User: The target is a single-stranded DNA-binding protein from Trichomonascaceae: MLKTFARSFSSTSKRADLAKFTAIGRIGSDIEISTSKNNVQYVRYPLAVQTTKSETSWFNITVFDERAIDFMSQYLNRGSTVYVEADASMSNYTSTAGENRHSLQLVQSTISPIIYRNKREDVEGEANAEA
The starting design is a 93-residue minibinder: SEDEEEIAEVARQQAAILQFVKYKLKKIENGEDDDDDEEFAATLNLPGGDELEFLVPWIKFLYDNKGSPEAAIELVNRIFAAILQKVILDLNQ

A model of the two together, with the target as the first chain:
């Protein structure tokens, strides 16, 4: 049964750790494509998430997937309400002042506009105009 | 109540869109054209025109991103659940 035990450990060698970010929010800037030193195109945008009636949290989202960049550039704008999934990690760096800093890194894995109609007012407004 | 009616309308729209997503993912997998899209959307009471122009590229994007209809459908279900939760939270403000 040593093989069964070893296979059990191999079965559990699958990556178990997961850090995900999920939010519905608004895109806070124009979609601008940037290029890294390695000629990698990316988009970095702020996502505004209203967490309470009076509080808004801002998250910086980085996008490397060319298909997502193309879709965002064609169909999304500043102010678009979106659903976002991102892989979350902490990055360590030294500031220009020499201080050690930690920042939340969010690499987008999924984006979708909000799909349902804003309100039935569009349909009701048309019906009212015809009445 | 008005809150219950709004939640039900969102759920109805999501159900209709999901049916269109399943229809479209099958056509994309089979390499079929878009000719029947507007007619099928009408059978689901989905608005045509501008919303369909957006919906089709969105579904194609989901398919390309996930690589299979099944994975794309699972993603749509996650998105729709989150949207519905947000609608409920907004009504409870």
Where do they meet?

Reply: Binder helices 3 and 4 cover the target's strand residues I24, Y83, E85 and T110 to P113, plus helical residues R67, A68, F71 and Y75. Helix 1 reaches the target loop around I115 to R117. All structures and binding outcomes here are computational estimates, not measurements.

User: Binder F80, in helix 4, rests against target I115. Would one expect F80L to bind less well than the starting baseline?

Reply: Yes, weaker binding is predicted. L80 finds no lasting contact, and binder F61 loses target F71 and I111. Leucine is probably too small to fill the ring's space.

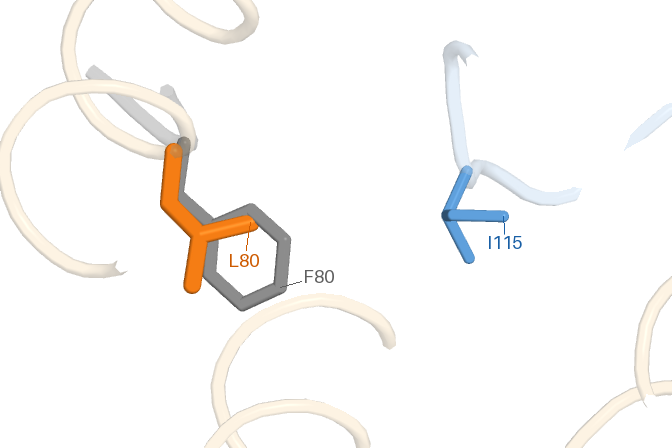
F80L near target I115, with the old side chain gray, the new one orange and target residues blue. Throughout, dashed lines are the polar contacts of just the one model drawn; the text follows the consensus of the predictions, so the two can differ.

User: Binder N65, in helix 3, hydrogen-bonds to target D65, while R78, in helix 4, forms a salt bridge with target E85. Is N65K with R78Y likely to be stickier?

Reply: No, it is predicted to be less sticky. K65 bonds to the target's S109 backbone instead, and Y78 only grazes E85. Losing the charge pair may matter, though neither mutation is isolated.

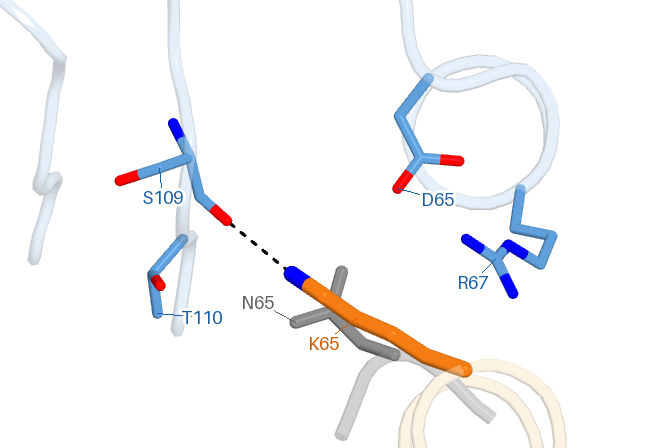
N65K with target D65, R67, S109 and T110.

User: Binder E51, in helix 3, forms a salt bridge with target R117. Does predicted binding rise with E51D plus R78E, at E85's partner?

Reply: No, it falls. The shorter D51 makes no stable contact, and E78 puts a negative charge beside target E85. Both salt bridges vanish, and repulsion probably adds to the cost.

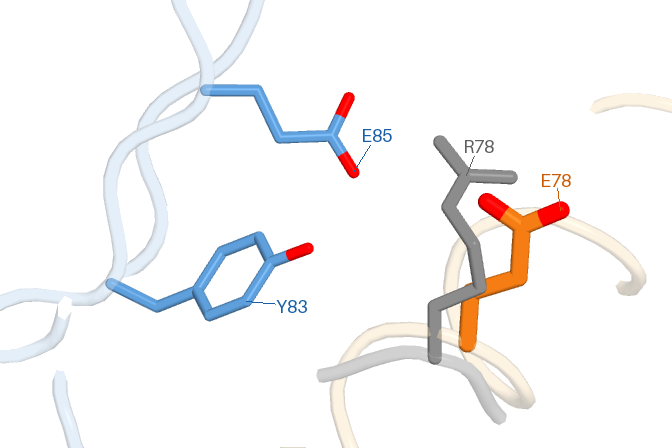
R78E with target Y83 and E85.

User: In helix 3, binder F61 nestles among target R67, A68, F71 and I111, and in helix 4, A82 touches Y83. Does F61N with A82S become less sticky?

Reply: Yes, the prediction is less sticky. S82 still touches target Y83, but N61 trades its packing for a hydrogen bond to the R67 backbone. That likely compensates poorly for a buried ring.

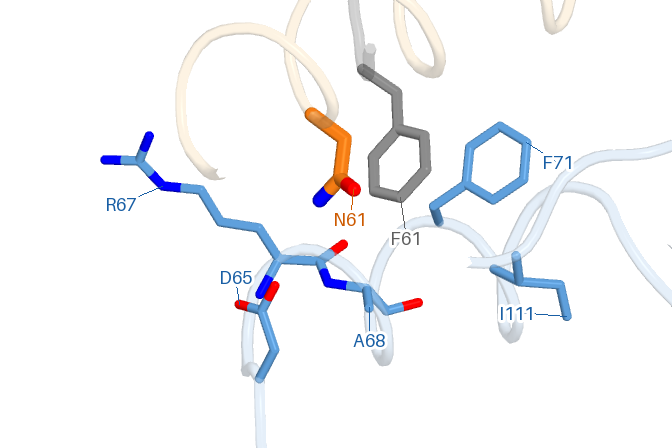
F61N with target R67, A68, F71 and I111.

User: At that same patch and the E85 salt bridge, is F61Y with R78K predicted to bind less well than the baseline?

Reply: No, comparable binding is expected. Y61 keeps target R67, A68 and I111, though not F71, and K78 keeps the bridge. Preserving the ring and the positive charge seems sufficient, but the baseline stays.

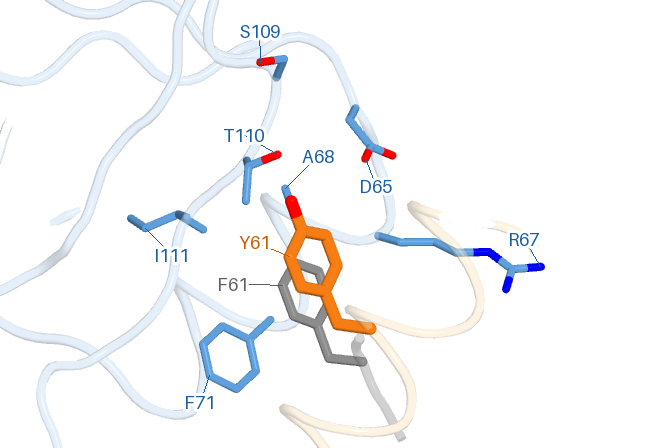
F61Y with target R67, A68, F71 and I111.

User: Is N65Y alone, replacing the hydrogen-bond partner of target D65, likely to add stickiness?

Reply: No, it is likely unchanged. Y65 lies against target D65, A68 and T110 and bonds to the S109 and T110 backbone. Binder F54, W58 and F61 each lose a contact, perhaps cancelling the gain.

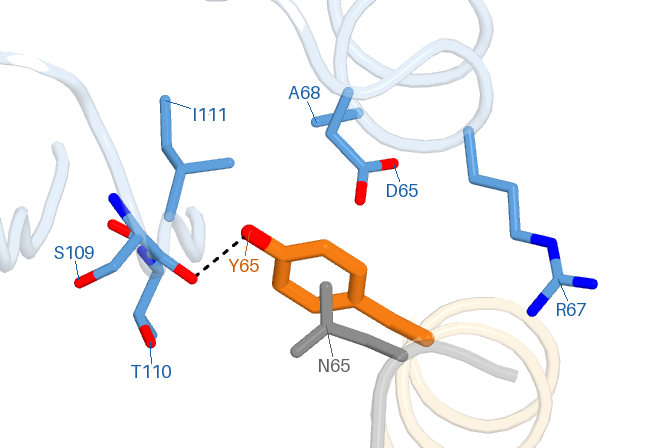
N65Y with target D65, A68, S109 and T110.

User: Binder I79, in helix 4, sits against target Y83 and S112. Does computed binding rise when I79N joins E51D, at the R117 bridge?

Reply: No, it falls sharply. No reliable bound arrangement emerges, so contacts cannot explain the loss. Asparagine may suit this packed position poorly, but the mutations are not separated.

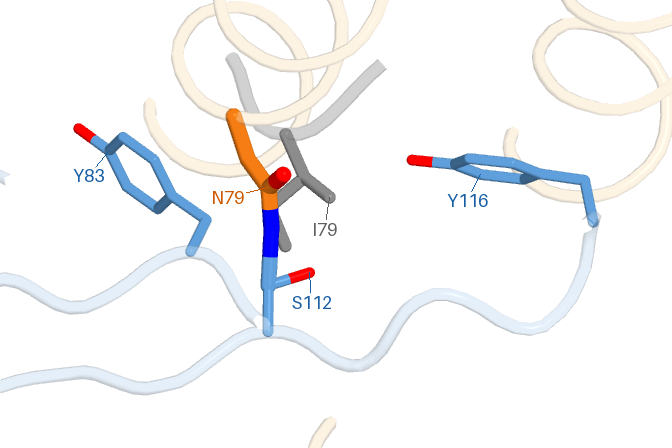
I79N with target Y83, S112 and Y116.

User: Binder F54, in helix 3, contacts target Y75, P113 and I115. Is F54L less sticky when paired with R78Y at the E85 bridge?

Reply: Yes, it is modelled as less sticky. L54 keeps those partners, while Y78 abandons E85 for target Y83. The missing bridge is the likelier cause, as the other mutants lacking it also fare worse.

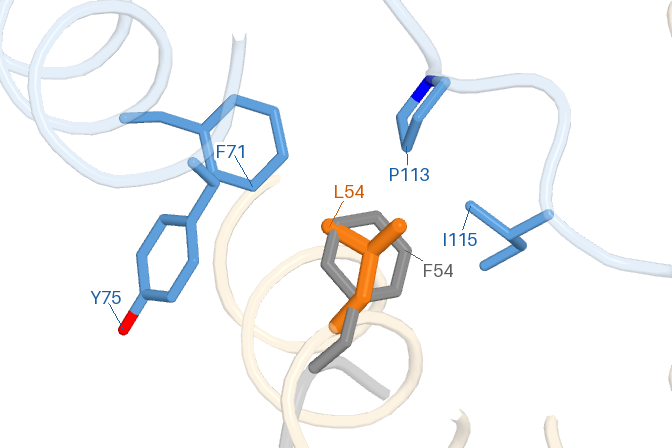
F54L with target F71, Y75, P113 and I115.

User: Binder K86, in helix 4, leans on target I24. Is weaker binding predicted for K86E together with F61D, in the patch by F71?

Reply: Yes, much weaker binding is predicted. The binder shifts, and although E86 still touches I24, D61 only brushes target R67. A small charged group probably cannot replace the ring on this largely nonpolar patch.

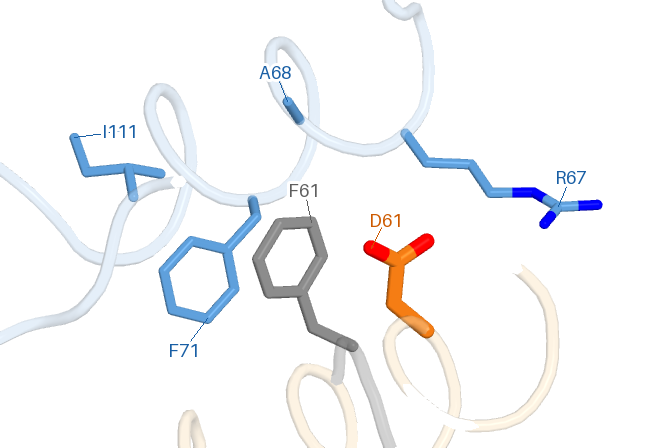
F61D with target R67, A68, F71 and I111.

User: Binder W58, in helix 3, covers target F71, P113 and I115 and hydrogen-bonds to S112. Is W58Q, with K86Q beside I24, likely to be stickier?

Reply: No, likely less sticky. Q58 retains only I115, Q86 hardly reaches I24, and the binder moves, with F54 losing target Y75 and P113. Tryptophan's broad ring plausibly anchors the helix, though K86Q may contribute.

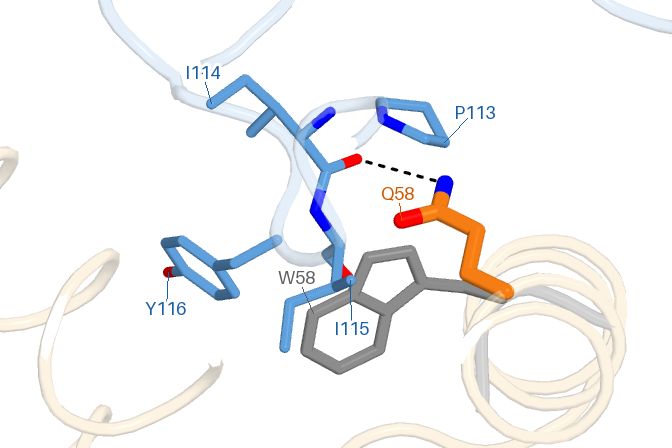
W58Q with target P113 to Y116, the old binder overlaid on the new pose.

User: Does predicted binding rise with F54M, at the residue touching target Y75, P113 and I115?

Reply: No, it stays flat. M54 keeps only P113, yet little seems to be lost, suggesting that this position needs no aromatic ring. The starting design remains the baseline.

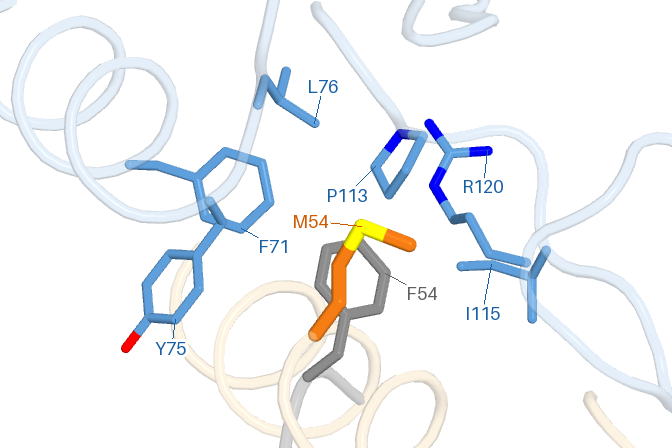
F54M with target F71, Y75, P113 and I115.

User: Binder L75, in helix 4, touches target T110. Does L75V, combined with F54L by Y75, P113 and I115, make the binder less sticky?

Reply: No, it is predicted to be stickier, and both mutations enter the baseline. L54 adds target F71, while V75 only skims T110. Binder W58 moves its hydrogen bond from S112 to the I111 backbone and loses I115, and K66 bonds to T110. Smaller side chains may let the helices settle closer, but neither mutation earns sole credit.

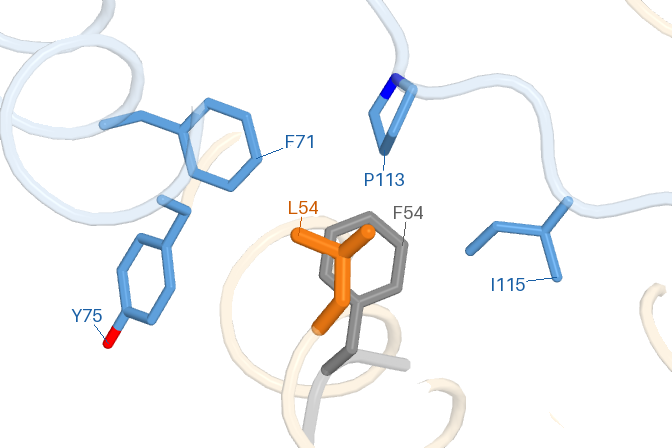
F54L with target F71, Y75, P113 and I115.

User: Binder Q13, in helix 1, touches target R117 and bonds to its backbone, and P57, in helix 3, touches Y75. Is Q13S with P57A expected to bind less well than the baseline?

Reply: No, better binding is predicted, and both carry forward. S13 keeps the backbone bond and A57 keeps Y75, so the contacts do not explain the gain. Removing a proline may steady helix 3.

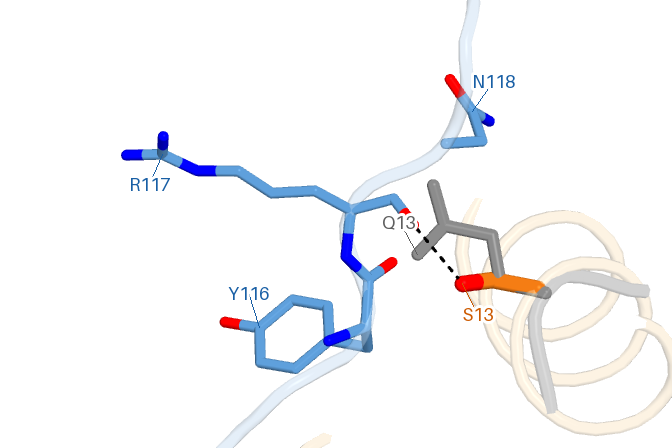
Q13S with target Y116, R117 and N118.

User: Binder I79 now contacts only target Y83. Is I79T likely to be stickier?

Reply: Yes, likely stickier, and it joins the baseline. T79 keeps Y83 while packing against target S112 and hydrogen-bonding to it. Binder I17, L46 and P47 also gain contacts with target Y116. Threonine probably fits because it adds a hydroxyl while keeping isoleucine's branched shape, which asparagine lacks.

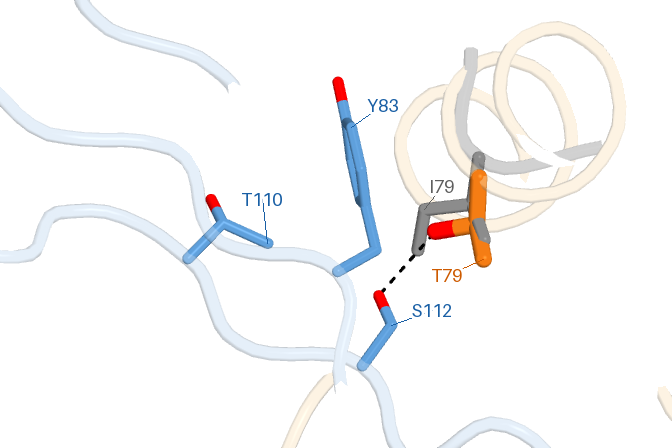
I79T with target Y83, T110 and S112.

User: Binder I17, in helix 1, and E51 both now rest on target Y116. Does computed binding rise with I17H and E51D?

Reply: No, it holds level, so the baseline stands. H17 keeps Y116, while D51, L46 and P47 let go of it. E51 has no salt bridge to lose in this baseline, which may explain the tolerance.

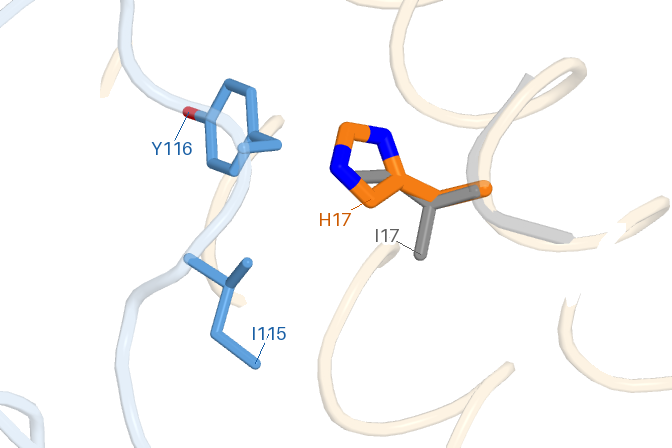
I17H with target I115 and Y116.

User: Binder E6, in helix 1, forms a salt bridge with target R120, and L52, in helix 3, grazes Y116. Is E6K with L52V less sticky?

Reply: No, it is predicted to be about equally sticky. Neither new residue holds a contact, while binder S13 bonds to the target's R117 backbone and I17 moves to I115. This peripheral bridge appears dispensable.

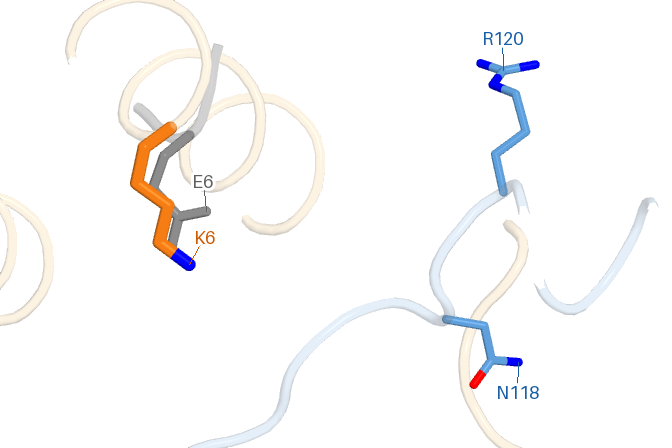
E6K with target N118 and R120.

User: Binder L46, in a loop, touches target Y116, and I83, in helix 4, touches I114. Would one expect L46A with I83V to bind less well?

Reply: No, similar binding is expected. Both smaller residues make only glancing contacts, but binder N45 gains hydrogen bonds to target R117. The loops seem able to swap partners at little cost.

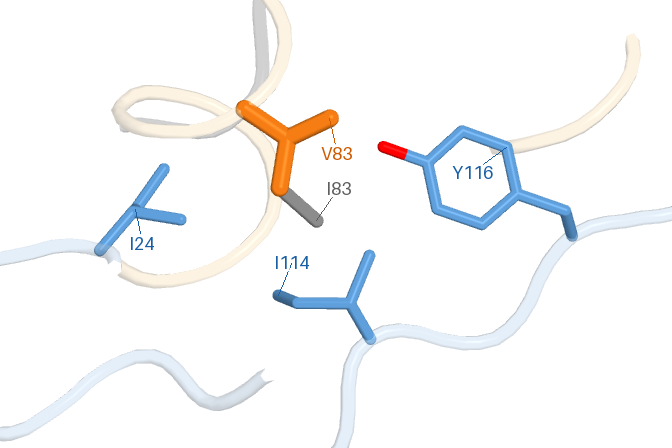
I83V with target I24, I114 and Y116.

User: Binder loop residue P47 packs against target Y116 and makes a backbone hydrogen bond to it, and L54 contacts F71, Y75, P113 and I115. Is P47I with L54I likely to be stickier?

Reply: No, likely unchanged, so neither is kept. I47 moves to target R117, and I54 retains Y75 and P113. As with methionine, another sizeable nonpolar residue at 54 seems adequate.

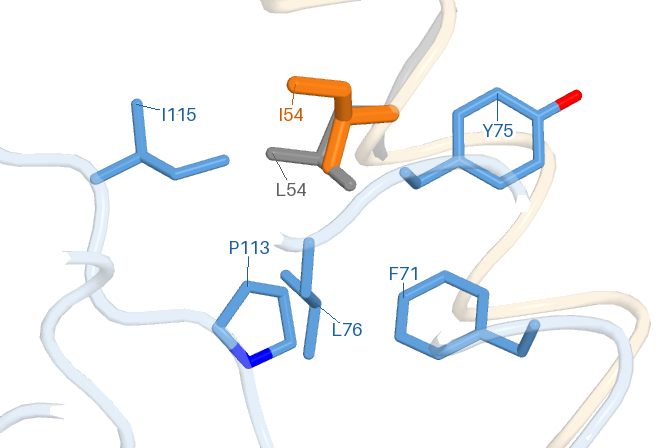
L54I with target F71, Y75, P113 and I115.

User: Which design comes out best overall?

Reply: The one carrying Q13S, F54L, P57A, L75V and I79T, which has a confidently modelled interface and is predicted to bind far better than the start.
Its sequence is: SEDEEEIAEVARSQAAILQFVKYKLKKIENGEDDDDDEEFAATLNLPGGDELELLVAWIKFLYDNKGSPEAAIEVVNRTFAAILQKVILDLNQ

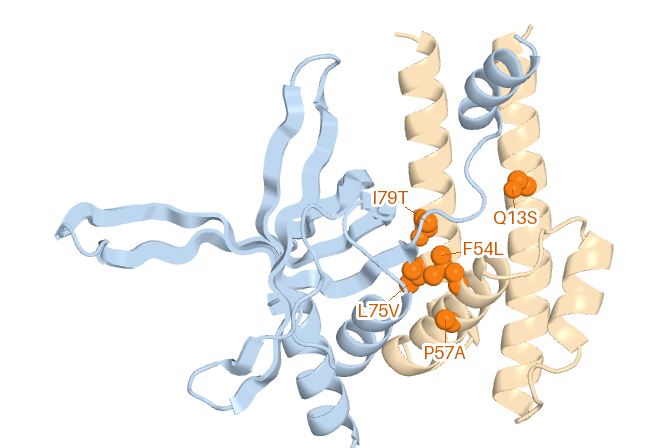
The final complex, target pale blue and binder pale orange, with changed side chains as orange spheres.

User: What does this target want from a binder?

Reply: The predictions favor a nonpolar face on helix 3: tryptophan at 58, an aromatic ring at 61 and a sizeable hydrophobic residue at 54, together covering target A68, F71, Y75, I111, P113 and I115. On helix 4, they favor a positive charge at 78 opposite target E85, threonine at 79 beside Y83 and S112, and phenylalanine over leucine at 80. Leucine 54 with valine 75, and serine 13 with alanine 57, are supported only as pairs. Contacts with target Y116, R117 and R120 look more interchangeable.

They argue against replacing the rings at 58 or 61 with smaller polar residues, removing or reversing the charge at 78, and placing asparagine at 79, although each of those warnings comes from double mutants.